# An antibody Fv against an archaeal PRC-barrel domain protein

The starting design was an antibody Fv modelled against a PRC-barrel domain protein from Archaea. Nothing was measured experimentally: all structures and effects on binding are computational predictions.

Target sequence: MKIFAEELRNKEIYSSDGLKLGIIDNLVVDTKTGKVLHILVWPAETVDMTRFRVDSQQRIVLPFNKIKSIKDVVIMAPLSE

Starting heavy and light chains: VH: EVQLQESGPSLVKPSQTLSLTCSVTGDPVTSYSWSWIRKFPGNKLEYMGYINNSGETYYHPSLKSRISITRDTSKNQYYLQLNSVTTEDTATYYCASLRGSVWGAGTTVTVSS VL: DIVLTQSPATLSVTPGDSVSLSCRASQSVDKPLHWYQQKSHESPRLLIKYANILQSGIPSRFSGSGSGTDFTLSINSVETEDFGMYFCQQIYNNPSTFGGGTKLEIK

Computed backbone of the complex, before any changes:
Amino acid sequence: MKIFAEELRNKEIYSSDGLKLGIIDNLVVDTKTGKVLHILVWPAETVDMTRFRVDSQQRIVLPFNKIKSIKDVVIMAPLSE
Amino acid sequence: EVQLQESGPSLVKPSQTLSLTCSVTGDPVTSYSWSWIRKFPGNKLEYMGYINNSGETYYHPSLKSRISITRDTSKNQYYLQLNSVTTEDTATYYCASLRGSVWGAGTTVTVSS
Amino acid sequence: DIVLTQSPATLSVTPGDSVSLSCRASQSVDKPLHWYQQKSHESPRLLIKYANILQSGIPSRFSGSGSGTDFTLSINSVETEDFGMYFCQQIYNNPSTFGGGTKLEIK
Repeated sequence: MKIFAEELRNKEIYSSDGLKLGIIDNLVVDTKTGKVLHILVWPAETVDMTRFRVDSQQRIVLPFNKIKSIKDVVIMAPLSE
Repeated sequence: EVQLQESGPSLVKPSQTLSLTCSVTGDPVTSYSWSWIRKFPGNKLEYMGYINNSGETYYHPSLKSRISITRDTSKNQYYLQLNSVTTEDTATYYCASLRGSVWGAGTTVTVSS
Repeated sequence: DIVLTQSPATLSVTPGDSVSLSCRASQSVDKPLHWYQQKSHESPRLLIKYANILQSGIPSRFSGSGSGTDFTLSINSVETEDFGMYFCQQIYNNPSTFGGGTKLEIK
């Protein structure tokens, strides 16, 4: 599946169990390999930040390779695998 | 839906401690991070501090020596305590979710002899 | 502390006009800037989060733009219920700070 990186910005992102994680702000790319490593997410009000890796701007850092689907919203596979 | 309501005294004497309660309904108090914000006469808003989901706190540096924010999960409430108040602490006090989507109605506190 | 300067202090318009409200930061706040509406005797209501994301339940005539130091709240075709105070807030650095507000009033 191919998508422009800008199309991901401002999409809502959920865990596979239906928990709203927040809104996608940006991606982290490895410039040597061109792989997208992480998604940076502005957290939803109900997100417990202690459950996630957090960057210096208080964004949630999620693994890109755990995306399960991309449609009107983005769904993550379970993160503990 | 989550709702917030402030309660506490409307009049406090200088040098006393201001204590306010925010009652949370609709969700557990542990589901959000919570803030206290005040609005001075003249419409100036000041962010006082927050308590996060895990119970850790942040306080505005100018208030750090006299502010405390706590919560009680069994009562589903969180609290503001502001010690050694002066007339400059006269304001409308709001409880709010950290990210600003939910606010209480506000409670006006006057500090006067 | 990061100072947010809102302008104009007062904006007088007729319903149906389109308006823009400015918030300028004393240093870059990137995108974590929120906009609130506060009417007389009410609590603030979140309109726009992270500079340009519309809060759920807010009419689409509200929009936000900008990043860094210069931010704009736009209201397309002002309605009578839109009159009141508007505040910006930065959550980029602690302590979070608010702008001084813009009063939107009927001409």

Residues are numbered sequentially along each chain, without an antibody numbering scheme.

The heavy chain sat on the target loop from Ala44 to Asp48. In CDR-H3, Ser97 and Ser101 hydrogen-bonded to target Glu45, as did the backbones of Arg99, Gly100 and Ser101. Arg99 also lay against target Pro43 and Glu45 and bonded to the backbone of Ala44 and Glu45. Heavy-chain Tyr32 covered target Glu45 and Thr46, and heavy-chain Asn53 rested on Asp48.

Light-chain Pro32 and Tyr50 packed against target Trp42, light-chain Ile53 against Ile23, and light-chain Tyr92 against Gln57. Light-chain Lys31 lay near the like charge of target Arg9.

Each candidate was made from, and compared with, the best design so far, called the parent.

## 1. Heavy-chain P28S/W34L/Y58V, light-chain I91L

Predicted affinity fell with these four mutations, and the model could not place the Fv reliably. None of the original residues had consistently touched the target, so lost contacts do not explain the result. Removing a proline and two aromatics may have disturbed the support for the loops.

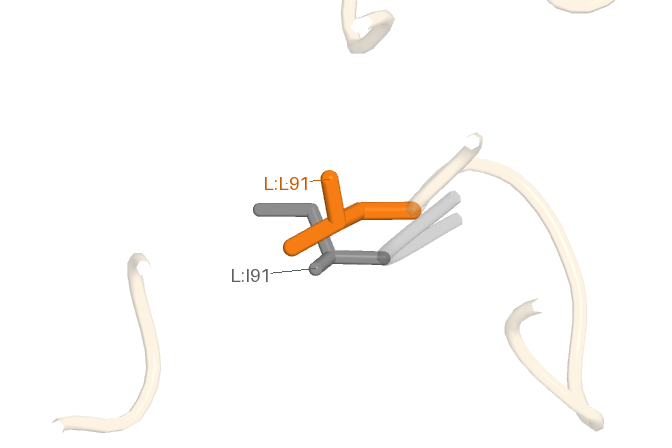
Light-chain I91L, with the old side chain gray and the new one orange; target residues, blue in these close-ups, are too distant to appear here. Only one of the repeated predictions is pictured each time, with dashes for its possible hydrogen bonds; the description keeps to bonds found in a majority of the models.

## 2. Heavy-chain S31L/S97D/R99Q, light-chain P32V

This candidate was far less likely to bind, by the model, and had no dependable pose. Asp97 put a carboxylate where serine had bonded to target Glu45, while Gln99 lacked arginine's charge and reach. Both plausibly weakened the hold on that acidic residue, although the changes at heavy-chain Ser31, on the rim, and light-chain Pro32, against target Trp42, may have contributed.

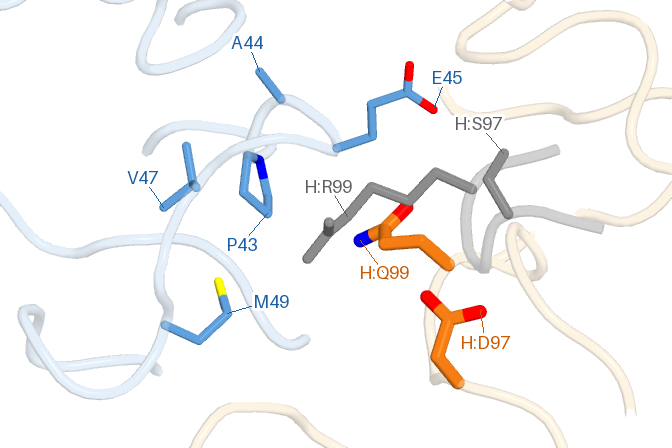
Heavy-chain R99Q and S97D with target Pro43, Ala44, Glu45, Val47 and Met49.

## 3. Heavy-chain N53Q/R99F, light-chain D30H/P32G

Predicted affinity dropped sharply, and the binding mode became uncertain. Phenylalanine cannot make the side-chain hydrogen bonds that Arg99 offered the target backbone, and glycine removed the proline ring from target Trp42. Any effects of Gln53 near target Asp48, or His30 near Gln57, could not be separated from these.

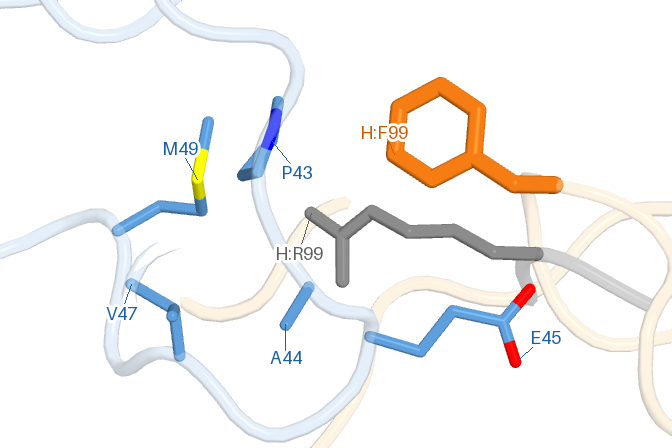
Heavy-chain R99F beside target Pro43, Ala44, Glu45, Val47 and Met49.

## 4. Heavy-chain R99L/G100F/S101A, light-chain Y50D

The model rated this combination much less likely to bind and found no convincing placement. Three residues holding target Glu45 changed together: Arg99 lost its charge, Ser101 its hydroxyl, and Gly100 gained a bulky ring. Asp50 also replaced the aromatic partner of target Trp42, so both halves of the interface were probably compromised.

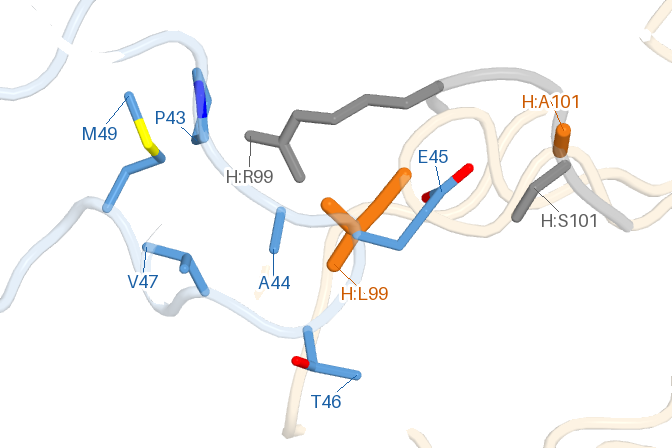
Heavy-chain R99L and S101A, laid onto the parent's pose, with target Pro43 through Val47 and Met49.

## 5. Heavy-chain Y32T/G100D

A large fall in predicted affinity followed, with no trustworthy complex. Threonine is probably too short to cover target Glu45 and Thr46 as Tyr32 had. Asp100 brought negative charge to a position whose backbone had bonded to Glu45, inviting repulsion.

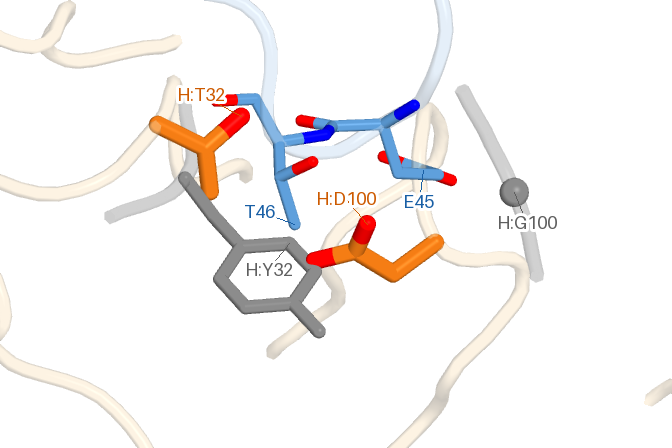
Heavy-chain Y32T and G100D, overlaid on the parent's pose, near target Glu45 and Thr46.

## 6. Heavy-chain S97D, light-chain P32D

With two new aspartates, the Fv was far less likely to bind, by the model, and its position was unresolved. Asp97 again threatened to repel target Glu45. Asp32 put a charge where proline had given target Trp42 a nonpolar surface. Either could account for the loss.

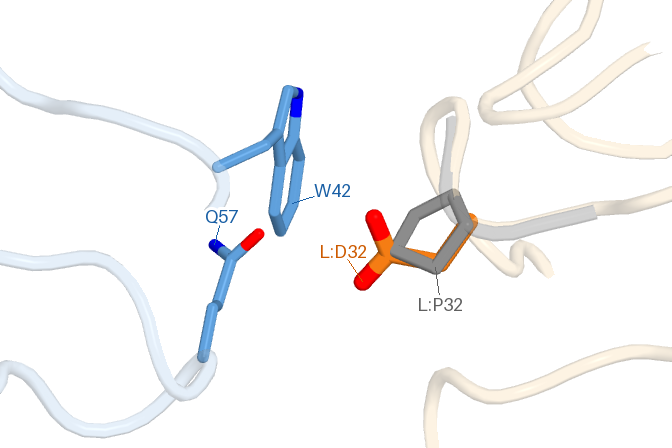
Light-chain P32D, placed on the parent's pose, with target Trp42 and Gln57.

## 7. Heavy-chain S97Y/L98T/R99S, light-chain Y50M

Here predicted affinity fell steeply, leaving no reliable pose. Tyrosine kept a hydroxyl at position 97 but probably held it too far out for target Glu45, and Ser99 was too short to copy arginine's contacts. Met50 gave up the ring against target Trp42. Leu98 had only grazed Glu45.

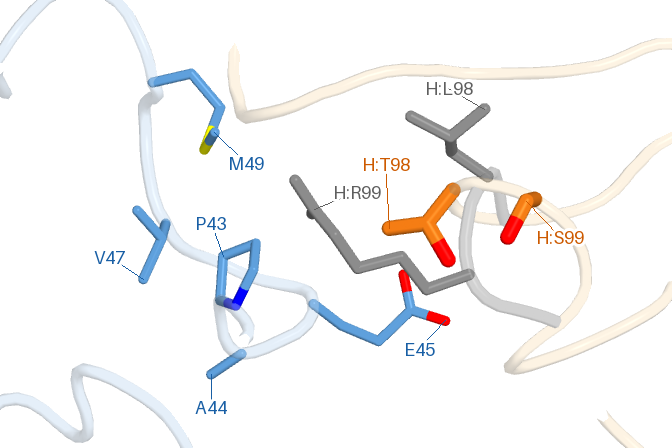
Heavy-chain R99S and L98T, superimposed on the parent's pose, with target Pro43, Ala44, Glu45, Val47 and Met49.

## 8. Heavy-chain Y32N, light-chain Y50F

These two mutations made binding much less likely in the model, which settled on no clear arrangement. Phe50 retained a ring for target Trp42, whereas Asn32 removed the one over Glu45 and Thr46. The latter looked the likelier cause, echoing Y32T, but the missing hydroxyl at position 50 could not be excused.

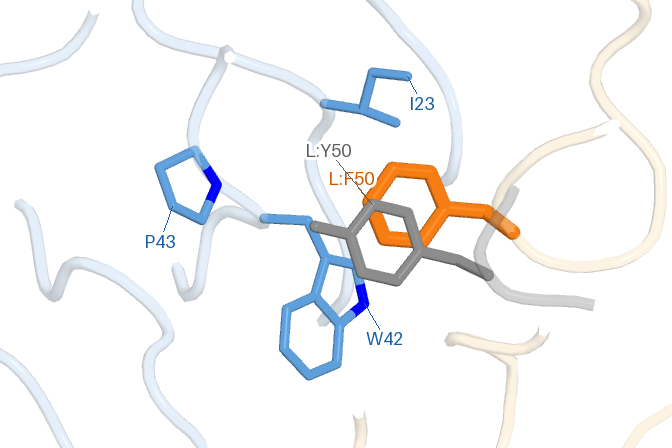
Light-chain Y50F with target Ile23, Trp42 and Pro43.

## 9. Heavy-chain Y32W/N53Q

Predicted affinity rose, and this candidate became the parent. Trp32 kept the packing on target Glu45 and Thr46 with a broader ring. Gln53, one methylene longer than asparagine, still rested on target Asp48 and now hydrogen-bonded to the backbone of Thr46 and Val47. Those bonds offer a plausible explanation, though neither mutation was tried alone. Gln53's presence in candidate 3 suggests that the other mutations drove that loss.

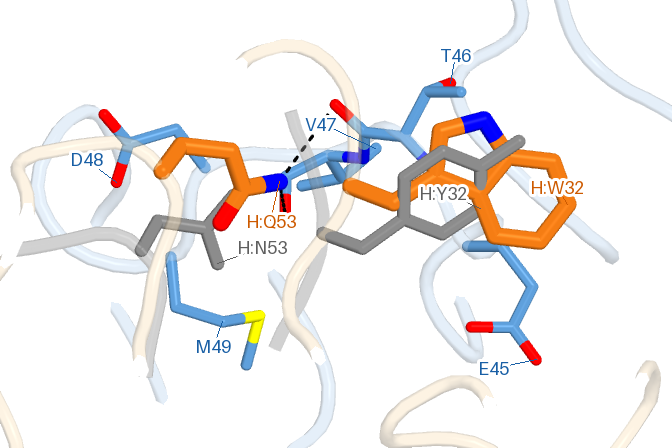
Heavy-chain N53Q and Y32W along target Glu45, Thr46, Val47, Asp48 and Met49.

## 10. Heavy-chain S31K, light-chain I91L

Predicted affinity was essentially unchanged, and the parent was kept. Lys31 packed on target Thr46, which serine had only brushed, and light-chain Ile53 gained contact with target Asn10. Leu91 lost a marginal contact with target Gln58. Heavy-chain Arg99 lost its bonds to the backbone of Ala44 and Glu45, along with the parent's packing on target Met49. Gains and losses apparently cancelled.

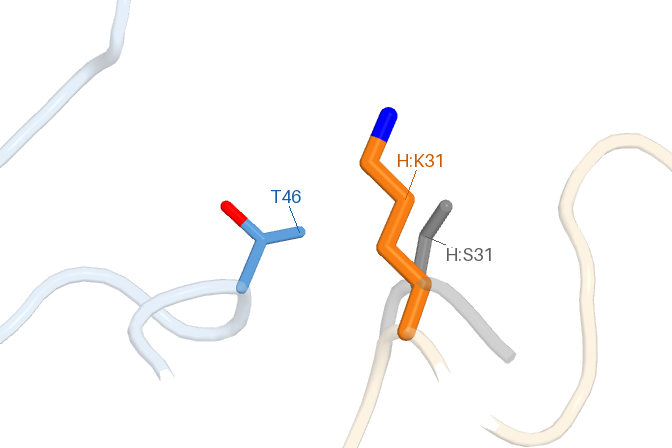
Heavy-chain S31K next to target Thr46.

## 11. Heavy-chain L98F/S101L

This pair was less likely to bind, by the model. Phe98, like leucine, hardly reached target Glu45. Leu101 preserved the backbone bond and packing there but could not supply serine's side-chain hydrogen bond. Arg99 shed the same contacts as in candidate 10, which had held level, so the missing hydroxyl is a reasonable suspect.

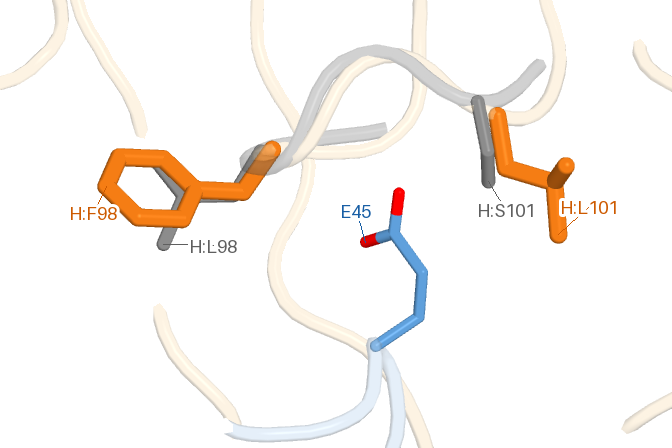
Heavy-chain S101L and L98F around target Glu45.

## 12. Heavy-chain S97Y, light-chain Y50F

Predicted affinity fell a long way, and no pose was well supported. Tyr97 probably crowded the space where serine had bonded to target Glu45. Phe50 could in principle still pack on target Trp42, but it again accompanied a drastic mutation, leaving its own effect unknown.

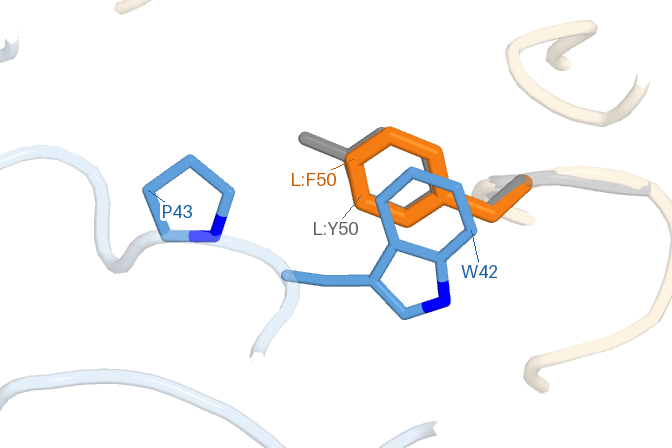
Light-chain Y50F, laid onto the parent's pose, beside target Trp42 and Pro43.

## 13. Light-chain D30G/Y50W

The model found this candidate more likely to bind, and both mutations were carried forward. Trp50 maintained the packing on target Trp42 with a larger ring, although light-chain Ile53 lost contact with Ile23. Gly30 gave up most of aspartate's contact with target Gln57, but the backbones of its neighbours Val29 and Lys31 now hydrogen-bonded to that residue. The light-chain Tyr92 backbone also bonded to target Gln58. Glycine may have let CDR-L1 settle closer, though its share of the gain was not isolated.

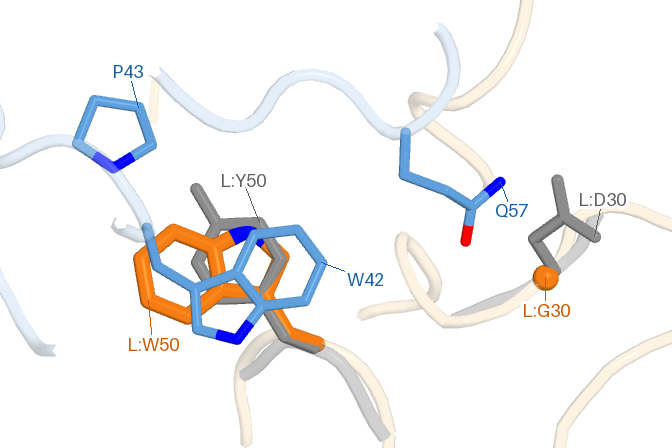
Light-chain Y50W and D30G with target Trp42, Pro43 and Gln57.

## 14. Heavy-chain S54R/G100E

Binding became far less likely, by the model, with no credible docking. Arg54 might have complemented target Asp48, which serine had scarcely touched. Glu100, however, placed another carboxylate beside target Glu45. Phenylalanine and aspartate had also accompanied large losses at position 100, suggesting a need for glycine's small size or flexibility.

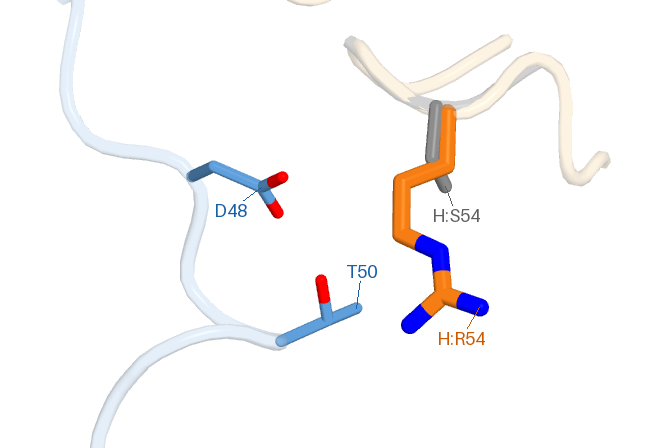
Heavy-chain S54R, overlaid on the parent's pose, near target Asp48 and Thr50.

## 15. Heavy-chain S97N/G100R/S101D, light-chain P32A

Predicted affinity plunged, and the complex was poorly defined. Both serine hydroxyls facing target Glu45 were gone, one replaced by an acid. Arg100's opposite charge did not rescue the site, consistent with a steric limit there. Ala32 also offered less surface than proline to target Trp42 and Gln57.

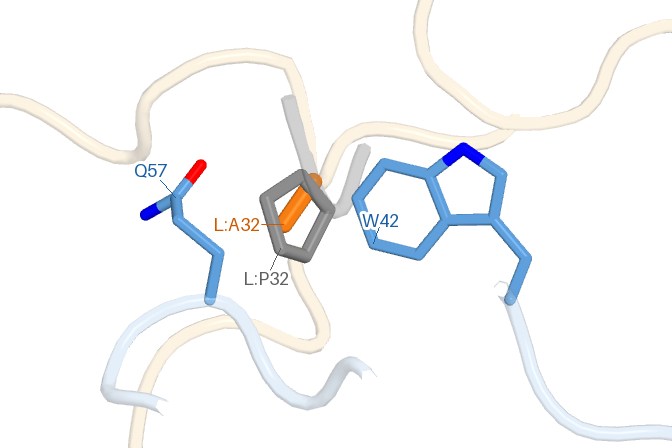
Light-chain P32A, placed on the parent's pose, with target Trp42 and Gln57.

## 16. Light-chain P32V/Y92D

These mutations lowered predicted affinity. Val32 still packed on target Trp42 and Gln57. Asp92 kept its backbone bond to Gln58 but lost tyrosine's packing on Gln57, and light-chain Val29 lost its bond there too. Heavy-chain Arg99 also lost bonds to the backbone of target Glu45 and Val47. New contacts, light-chain Trp50 with target Pro43 and the light-chain Ile91 backbone with Gln58, evidently did not compensate.

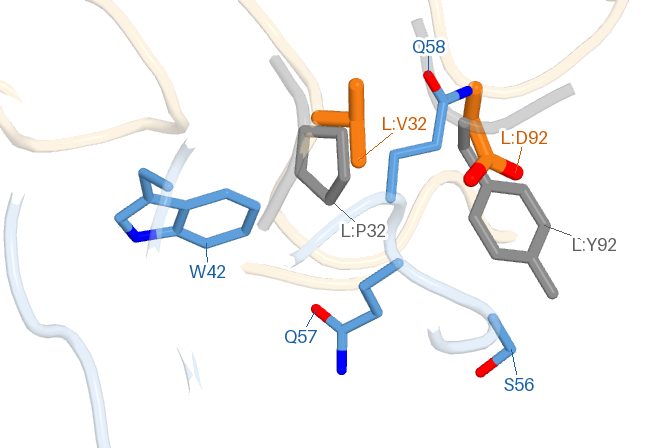
Light-chain Y92D and P32V among target Trp42, Ser56, Gln57 and Gln58.

## 17. Heavy-chain L98R, light-chain V29I/I91L/N93Q

Predicted affinity rose, and all four mutations were retained. Their own contacts hardly changed: Ile29 kept the backbone bond to target Gln57, Arg98 and Leu91 only skimmed Glu45 and Gln58 respectively, and Gln93 made no lasting contact. Elsewhere, light-chain Trp50 gained packing on target Pro43 and light-chain Ile53 returned to Ile23, while heavy-chain Arg99 lost its bond to the Val47 backbone. A subtle reseating, or Arg98's charge near an acidic loop, may have helped, but the contacts leave the cause open.

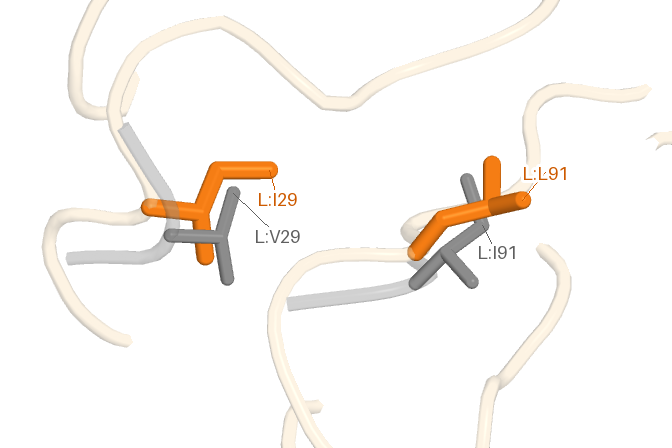
Light-chain V29I and I91L, with no target residue near enough to be drawn.

## The final design

Candidate 17 was the best overall, with a confidently modelled interface and much higher predicted affinity than the start. It carried heavy-chain Y32W/N53Q/L98R and light-chain V29I/D30G/Y50W/I91L/N93Q.

Final sequences: VH: EVQLQESGPSLVKPSQTLSLTCSVTGDPVTSWSWSWIRKFPGNKLEYMGYINQSGETYYHPSLKSRISITRDTSKNQYYLQLNSVTTEDTATYYCASRRGSVWGAGTTVTVSS VL: DIVLTQSPATLSVTPGDSVSLSCRASQSIGKPLHWYQQKSHESPRLLIKWANILQSGIPSRFSGSGSGTDFTLSINSVETEDFGMYFCQQLYQNPSTFGGGTKLEIK

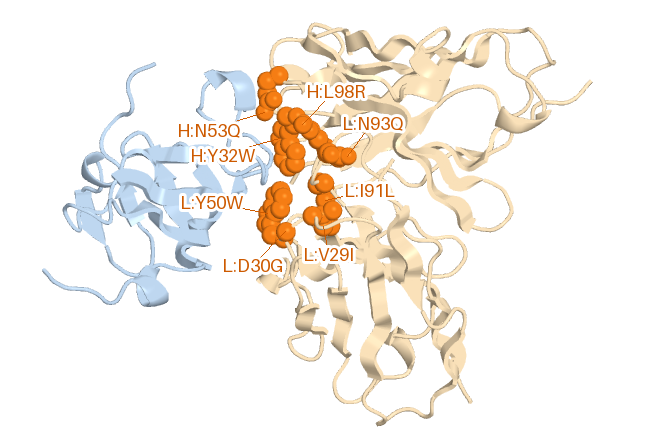
The final complex, with the target pale blue, the binder pale orange and side chains that differ from the start as orange spheres.

## What this target wants from a binder

The predictions favor enclosing target Glu45 with small hydrogen-bond donors and backbone: heavy-chain Ser97, Gly100 and Ser101. Beside them they favor Arg99, long and positive, lying across target Pro43, Glu45 and Met49. Along the same loop, they prefer a large aromatic at heavy-chain 32 and a glutamine at 53 that reaches the backbone of Thr46 and Val47.

On the light chain, they favor tryptophan at 50 and proline at 32 against target Trp42, with Ile53 on Ile23. Gly30 and Tyr92 suit a surface that meets target Gln57 and Gln58 largely through backbone bonds. Light-chain Lys31 ended up forming a salt bridge with target Asp25, despite remaining near Arg9.

The predictions argue against acids or extra bulk at heavy-chain 97, 100 and 101, replacing Arg99, shrinking heavy-chain 32, and putting acids against Trp42. Because every candidate combined mutations, these preferences are inferences from recurring patterns.